User: An aspartate juts from a helix, with small alanines for neighbours, on the RNA 2',3'-cyclic phosphodiesterase of Alicyclobacillus. I want to understand how a nanobody might recognise this protein.

The target sequence is MTAVARLFIGVELDAAAKETLRRWQDRLRAWGVTARWTRAPLLHMTVLFLGEVPETDVDAVAAASTYMLAEEQAVVLTVDRLGMFWRNRILWAGTPPACAAEFARVHHRLAAGLRADLGLVIDDRPFQAHITLARDLHRPFPTDWLRHPGFPDAGFCMPVNALALFASERPAGQVVHRALVRLPFGRSAGRC

The starting nanobody is QVQLVESGGGSVQPGESLRLSCQASGRRGIPYAMAWYRQAPGKQRELVARISFVGDTEYGDSAWGRFTISRDNTRNTVYLQMTSLNVEDTAVYYCNGKIPKRVGTGDEDDYWGRGTQVTVSS

Backbone model:
Amino acid sequence: MTAVARLFIGVELDAAAKETLRRWQDRLRAWGVTARWTRAPLLHMTVLFLGEVPETDVDAVAAASTYMLAEEQAVVLTVDRLGMFWRNRILWAGTPPACAAEFARVHHRLAAGLRADLGLVIDDRPFQAHITLARDLHRPFPTDWLRHPGFPDAGFCMPVNALALFASERPAGQVVHRALVRLPFGRSAGRC
Amino acid sequence: QVQLVESGGGSVQPGESLRLSCQASGRRGIPYAMAWYRQAPGKQRELVARISFVGDTEYGDSAWGRFTISRDNTRNTVYLQMTSLNVEDTAVYYCNGKIPKRVGTGDEDDYWGRGTQVTVSS
């Protein structure tokens, strides 16, 4: 029986970005939003979910992904809005459409390349750029609260010069996203 | 297709050092596993060192304690640092790279460079 790793490719948020999102979570909580809040170490943006991959193939996935990104321009991540997937009860931080489109191009490049070069089975649902802040959201909330004078920050901007290949694991029953390897873009991001 | 181009070979005296380089390029991507093999005249090709994409290494018997393999994934390059060279190290050194055809099948393509000559003599 071959052991499997549950993999995704995503953006590793820096400490400043995570602190901004923590303040958003605290303010939403203080303003009465009830949900299961994402812990700071788990805050990330998924670019491509890969599902279960045999552990003996992780190295090949990393190499192929690096090859795909060698032709790609690095992206600046801008996070400036709140939203929800109400049907799924997910509260999220989101990007402007132009930023979402840049990450969608990267998503499609990686998915197409990994399917073609490795025969990897990848879900074809549309890409939606978002950072999950909470799950099990109890009620809809006004997403324009981000613009309220009492809201702590307007968001952040972060150059993304590399993605990471993550394994999603449950040591001792608690979810951890472990970064296995850095996946650099071929050209550096612009400035914020 | 992947091309592997070795460099850094040459003639040295016993006890000296050389650093071999192998750069991978081409349409199929970056080999997940790269290796150095060598073949002296009249001998079979033998493994010198192997390195995975994440950096795990394996050394052949002839290399232990004297040679170090490393890779720079941003340059798609693998290196072999050879120290304390002796005449028995004289051989053509070949770069090898592996790219899987499909995940989960074990099928893969092997790619080989043309080789670079290392000569150790007085």
């Amino acid at each position: 029986m071959t052991a499997v790793a549950r993999l995704f490719i995503g953006v590793e948020l820096d400490a400043a970005a995570k602190e901004t999102l923590r303040r958003w979570q605290d303010r939403l909580r203080a303003w009465g939003v009830t949900a299961r809040w994402t812990r700071a170490p788990l805050l990330h943006m998924t670019v491509l979910f890969l599902g279960e991959v045999p552990e003996t193939d992780v190295d090949a996935v990393a190499a192929a992904s690096t090859y795909m990104l060698a032709e790609e321009q690095a992206v600046v991540l801008t996070v400036d809005r709140l939203g929800m997937f109400w049907r799924n009860r997910i509260l999220w931080a989101g990007t402007p459409p132009a930023c979402a489109a840049e990450f969608a191009r990267v998503h499609h490049r990686l998915a197409a390349g990994l399917r073609a070069d490795l025969g990897l089975v990848i879900d074809d649902r549309p890409f939606q750029a978002h950072i999950t802040l909470a799950r099990d959201l109890h009620r809809p909330f006004p997403t324009d609260w981000l613009r309220h004078p009492g809201f702590p920050d307007a968001g952040f901007c972060m150059p993304v010069n590399a993605l990471a290949l993550f394994a999603s694991e449950r040591p001792a029953g608690q979810v951890v996203h472990r970064a296995l390897v850095r996946l650099p873009f071929g050209r550096s991001a612009g400035r914020c | 297709q992947v091309q592997l181009v070795e460099s850094g070979g040459g003639s040295v005296q016993p006890g000296e050092s050389l650093r071999l380089s192998c750069q991978a390029s081409g349409r199929r991507g970056i080999p997940y596993a790269m290796a150095w093999y060598r073949q002296a005249p009249g001998k079979q090709r033998e493994l010198v060192a192997r390195i995975s994409f994440v950096g795990d290494t394996e050394y052949g018997d002839s290399a232990w304690g004297r040679f170090t393999i490393s890779r720079d994934n941003t340059r798609n390059t693998v290196y072999l640092q050879m120290t304390s060279l002796n005449v028995e190290d004289t051989a053509v050194y070949y770069c090898n790279g592996k790219i899987p055809k499909r995940v989960g099948t074990g099928d893969e393509d092997d790619y080989w460079g043309r080789g670079t000559q290392v000569t150790v003599s007085s």

Advisor: Every structure and binding effect here is a model's prediction, plausible perhaps, but unmeasured. Residues are numbered straight along each chain, without an antibody numbering scheme. Each mutant is built on the running best and compared with it, beginning with the starting nanobody, which the model cannot place with confidence.

User: What happens with Arg27→Leu in CDR1 and Phe53→Tyr in CDR2?

Advisor: The pair is expected to reduce affinity. It removes a positive charge and adds a hydroxyl to an aromatic ring, but neither design has a dependable placement, so no contact explains the decline.

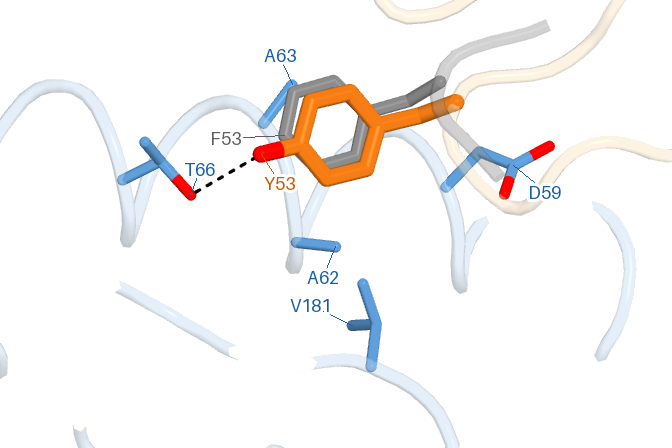
Phe53→Tyr near target Asp59, Ala62, Ala63, Thr66 and Val181, with the old side chain gray, the new one orange and target residues blue. The close-ups each come from a single predicted structure, whose polar contacts are dashed; the discussion ignores those that don't recur across predictions.

User: And Phe53→Tyr with Ile30→Phe in CDR1?

Advisor: Lower affinity is predicted here too. A branched side chain gives way to a larger ring, and the binding position stays uncertain. Tyr53 is common to both mutants, but its own effect is not isolated.

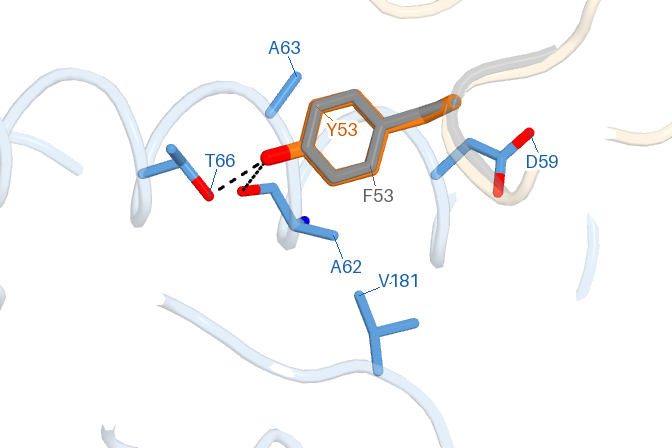
Phe53→Tyr with target Asp59, Ala62, Ala63, Thr66 and Val181.

User: What about Phe53→Lys alone?

Advisor: That change is expected to reduce affinity. The model apparently prefers the hydrophobic ring to a flexible, charged chain, though there are no trustworthy contacts to show why.

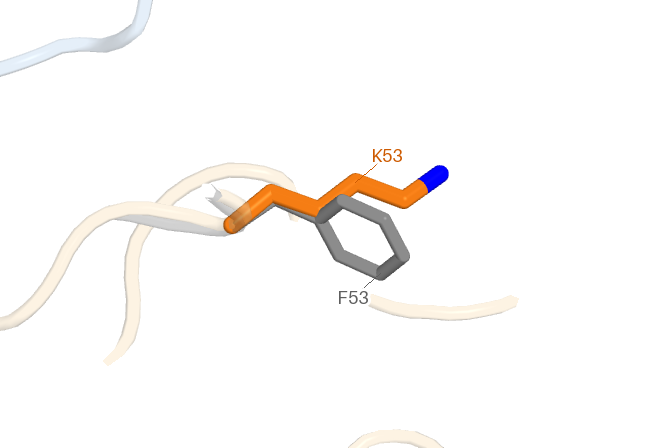
Phe53→Lys, with the old binder laid onto the new pose and no target residue near enough to draw.

User: Suppose we combine Phe53→Trp with Gly104→His in CDR3?

Advisor: Predicted affinity falls. Both changes add bulk, and losing glycine restricts the backbone, but the complex is too uncertain to blame either.

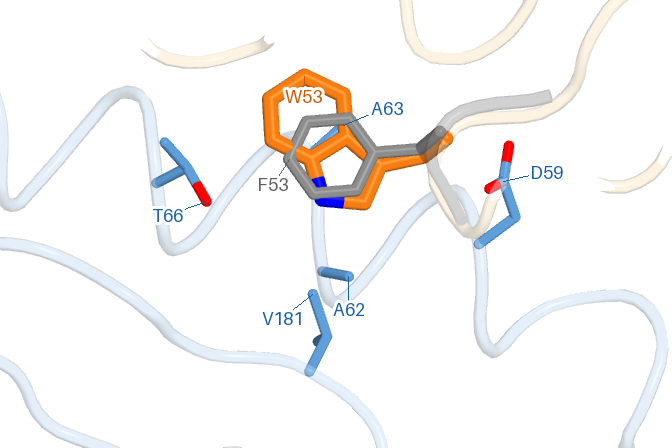
Phe53→Trp with target Asp59, Ala62, Ala63, Thr66 and Val181.

User: How does Arg102→Asp in CDR3 fare?

Advisor: Reversing this charge is expected to reduce affinity. An added carboxylate could be unwelcome near acidic target residues, but that is conjecture while the placement is unresolved.

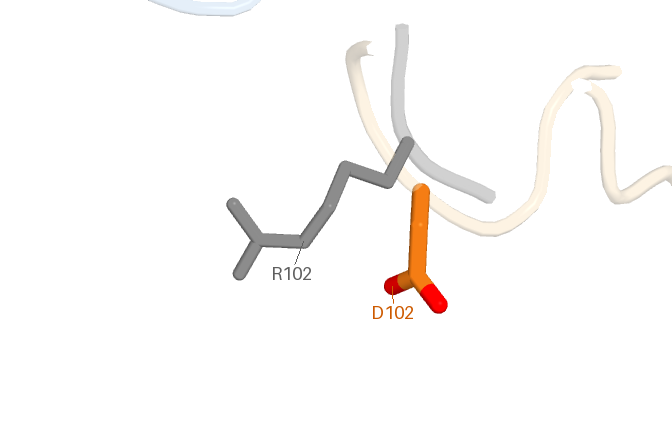
Arg102→Asp, with the old binder laid onto the new pose and no target residue within drawing range.

User: What of Arg28→Asn in CDR1 with Phe53→Met?

Advisor: The prediction is weaker binding. CDR1 loses a charge and CDR2 trades a ring for a flexible hydrophobic chain, again with no reliable interface to interpret. The starting nanobody remains the running best.

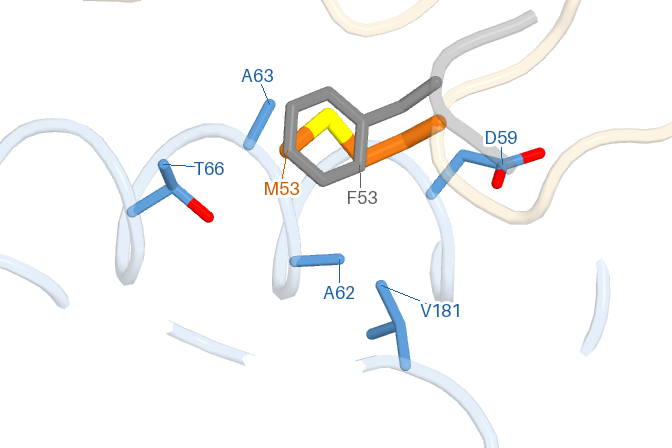
Phe53→Met with target Asp59, Ala62, Ala63, Thr66 and Val181.

User: What does Pro100→Arg do in CDR3?

Advisor: It is expected to enhance affinity greatly. With proline there was no settled placement, and now there is a defined interface. Arg100 forms a salt bridge with target Asp57, hydrogen-bonds to the backbone of target Thr56, and lies against target Ala60 and Leu118.

Arginine seems well suited because its charged tip can serve a carboxylate and a backbone oxygen while its long stem covers nonpolar surface. Removing proline may also free the loop. Arg100 is carried forward in the new running best.

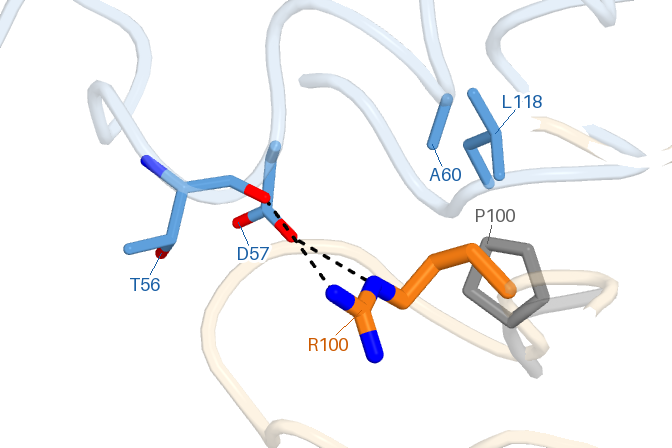
Pro100→Arg with target Thr56, Asp57, Ala60 and Leu118.

User: On that background, what about Phe53→Trp with Val103→Lys in CDR3?

Advisor: A large loss of affinity is predicted. In the running best, Phe53 covers target Asp59, Ala62, Ala63, Thr66 and Val181, and makes a backbone hydrogen bond to Asp59. Val103 nestles against target Asp57, Leu118 and Leu120, its backbone bonded to that of Leu118.

The mutant can no longer be placed reliably. Lysine may sit poorly beside the leucines, or tryptophan may be too large for the helix face, and this pair cannot separate the two.

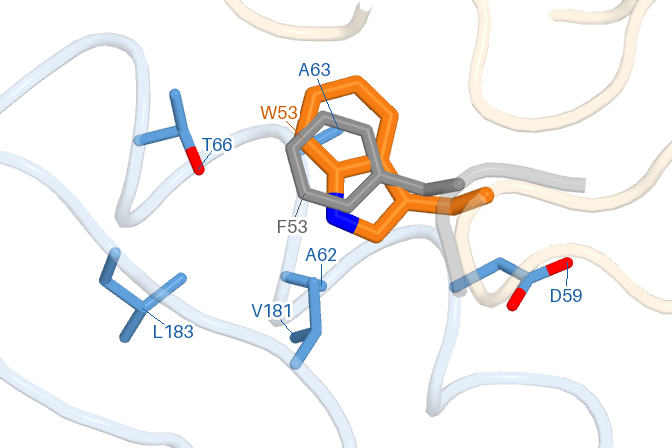
Phe53→Trp with target Asp59, Ala62, Ala63, Thr66, Val181 and Leu183.

User: And Tyr32→Pro in CDR1 with Arg100→Asn?

Advisor: Together they are expected to reduce affinity sharply. Tyr32 rests on target Asp59 and Ala60, and proline removes that ring while constraining the backbone. Asparagine lacks the charge and reach that Arg100 offers target Asp57. The defined placement disappears, with either change a possible cause.

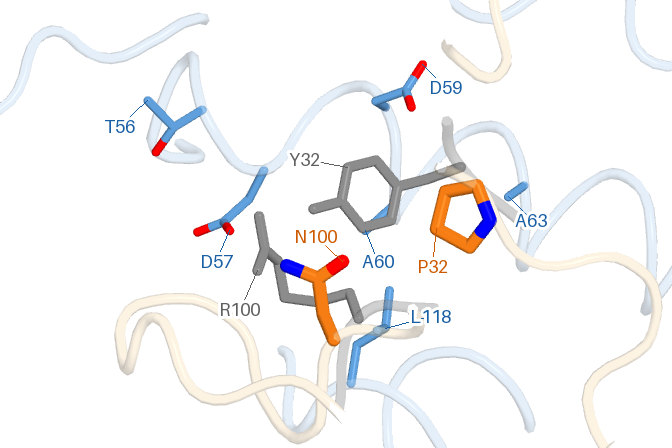
Arg100→Asn and Tyr32→Pro with target Thr56, Asp57, Asp59, Ala60, Ala63 and Leu118.

User: What comes of Gly29→Lys in CDR1 and Val54→Leu in CDR2?

Advisor: This mutant is expected to enhance affinity. Gly29 only grazes target Tyr67, whereas Lys29 reaches target Asp117, bringing a positive side chain to an acidic one. Leu54 keeps valine's contacts with target Asp59 and Val181, including the backbone hydrogen bond to Asp59.

Elsewhere, binder Arg28 gains a backbone hydrogen bond to target Tyr67. Less favorably, binder Phe53 leaves Val181, and binder Asp56 approaches the similarly charged Asp59. The credit cannot be divided, and both changes join the running best.

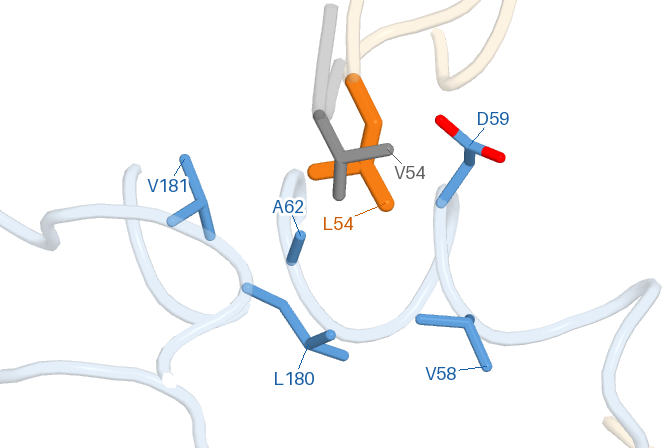
Val54→Leu with target Val58, Asp59, Ala62, Leu180 and Val181.

User: How about Tyr32→Phe with Arg100→Tyr?

Advisor: Modelled affinity drops. Phe32 still rests on target Asp59 and Ala60, so those contacts need no hydroxyl. Tyr100, however, makes no lasting contact, giving up arginine's salt bridge, hydrogen bond and packing, which is the likelier cause.

Binder Lys29 gains a salt bridge with target Asp117 and contact with Tyr67, and binder Leu54 reaches target Ala62, but these apparently do not compensate.

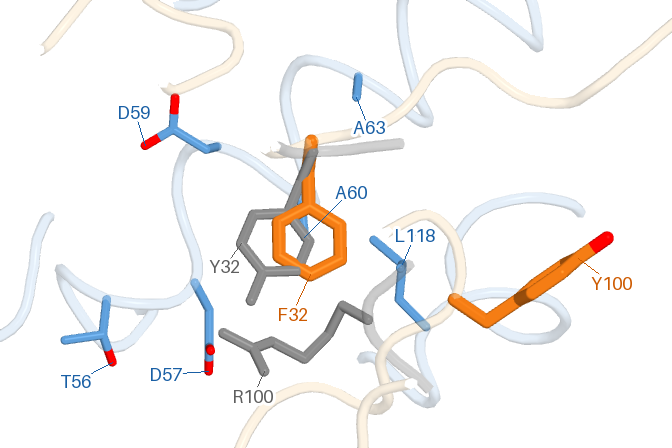
Tyr32→Phe and Arg100→Tyr with target Thr56, Asp57, Asp59, Ala60, Ala63 and Leu118.

User: What if Phe53→Trp comes with Gly104→Arg?

Advisor: Affinity is expected to fall steeply. Yet Trp53 keeps phenylalanine's contacts with target Asp59, Ala62, Ala63 and Thr66. Arg104 retains glycine's backbone hydrogen bond to target Asp57 and adds contact with target Pro54.

Binder Ile30 loses target Thr66, while binder Asp56 moves away from target Asp59, which should help. These shifts hardly explain so large a decline. Every mutant with Trp53 or a replacement for Gly104 has fared worse, though neither change appears alone.

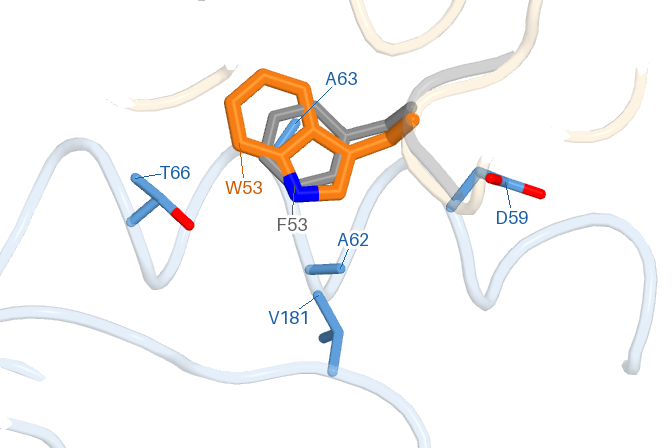
Phe53→Trp with target Asp59, Ala62, Ala63 and Thr66.

User: What about Pro31→Phe and Tyr32→Trp, both in CDR1?

Advisor: The two larger rings are expected to reduce affinity. Phe31 only brushes target Ala63, as proline does, and Trp32 meets the same target Asp59 and Ala60 as tyrosine. The added bulk finds no new partners, and the contacts leave the loss unexplained.

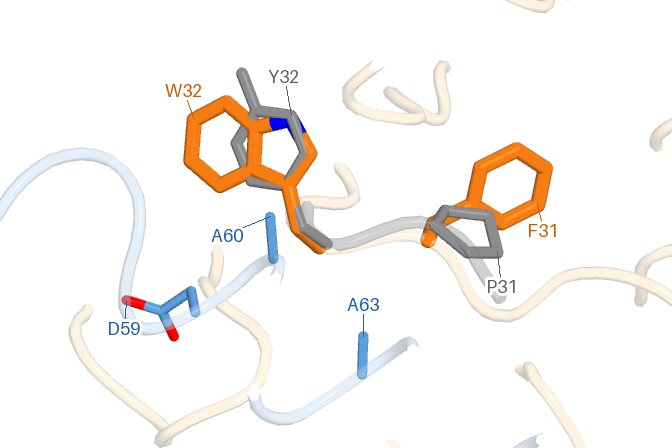
Tyr32→Trp and Pro31→Phe with target Asp59, Ala60 and Ala63.

User: And Ser52→His in CDR2 with Arg100→Asn?

Advisor: Weaker binding is predicted. Ser52 hydrogen-bonds to target Asp59, whereas histidine merely leans on it. Asn100 holds none of arginine's contacts with target Thr56, Asp57, Ala60 and Leu118. Polar bonds to both aspartates are thus lost, and either loss could matter.

Binder Arg28 also loses its bond to target Tyr67. Binder Lys29 and Leu54 make the same gains as in the Tyr100 mutant, and binder Asp56 withdraws from Asp59, without reversing the outcome.

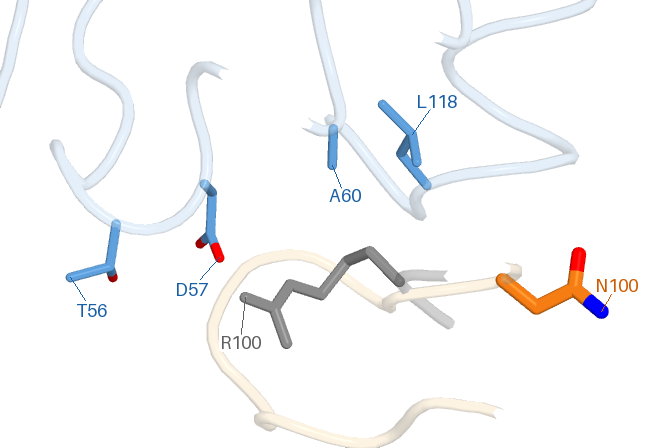
Arg100→Asn with target Thr56, Asp57, Ala60 and Leu118.

User: What follows from Arg28→Thr with Glu108→Asp in CDR3?

Advisor: These changes are expected to enhance affinity. Thr28 gives up arginine's backbone hydrogen bond to target Tyr67 and only skims that residue, while position 108 has no persistent target contact before or after.

The gains lie with other binder residues: Arg27 meets target Glu71 in a salt bridge, and Lys29 settles against Tyr67. CDR1 may be rearranging to present its charges better, but neither change is isolated. Both are kept.

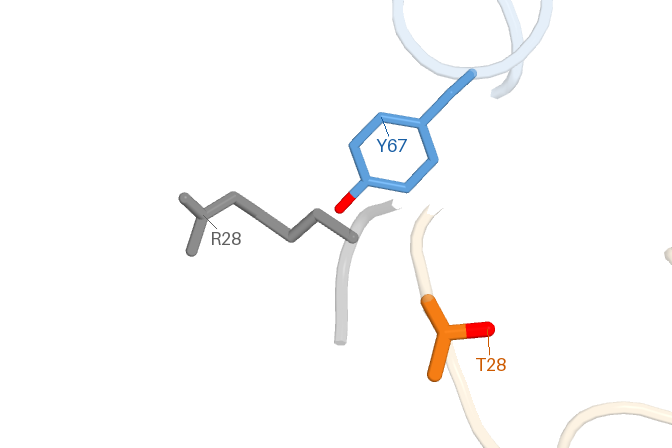
Arg28→Thr with target Tyr67.

User: Which design comes out best overall?

Advisor: That last mutant, which differs from the start by Arg28→Thr, Gly29→Lys, Val54→Leu, Pro100→Arg and Glu108→Asp. It has a confidently modelled interface and far higher predicted affinity.

Its sequence is QVQLVESGGGSVQPGESLRLSCQASGRTKIPYAMAWYRQAPGKQRELVARISFLGDTEYGDSAWGRFTISRDNTRNTVYLQMTSLNVEDTAVYYCNGKIRKRVGTGDDDDYWGRGTQVTVSS

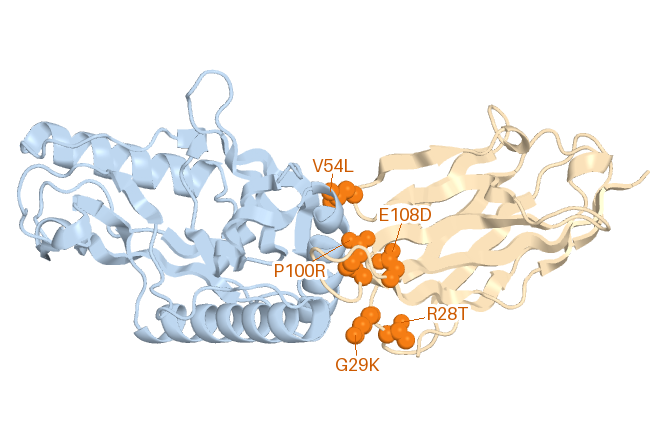
The whole final complex, with the target pale blue, the binder pale orange and side chains that differ from the start as orange spheres.

User: So what does this target want from a binder?

Advisor: The predictions favor positive side chains facing its acidic residues. Binder Arg100 at target Asp57 has the clearest support, since that change alone gives a large predicted gain. In the final model, binder Lys29 and Arg27 add salt bridges with target Asp117 and Glu71. Target Asp59 instead takes hydrogen bonds from the binder's small, polar Ser52 and the backbone at positions 53 and 54.

Around those bonds, the predictions favor moderately sized hydrophobic groups. Binder Ile30, Tyr32 and Phe53 cover the target helix from Asp59 to Tyr67, and Phe53 and Leu54 reach target Val181. Binder Val103 fits against target Leu118 and Leu120, flanked by Arg102 touching target Gly119 and Gly104 bonding to Asp57 through its backbone.

They disfavor replacing binder Arg100, Phe53 or Gly104, enlarging positions 31, 32 or 52, and putting lysine at 103 or aspartate at 102. Most of those warnings come from paired changes or uncertain placements, so they are less secure than the case for Arg100.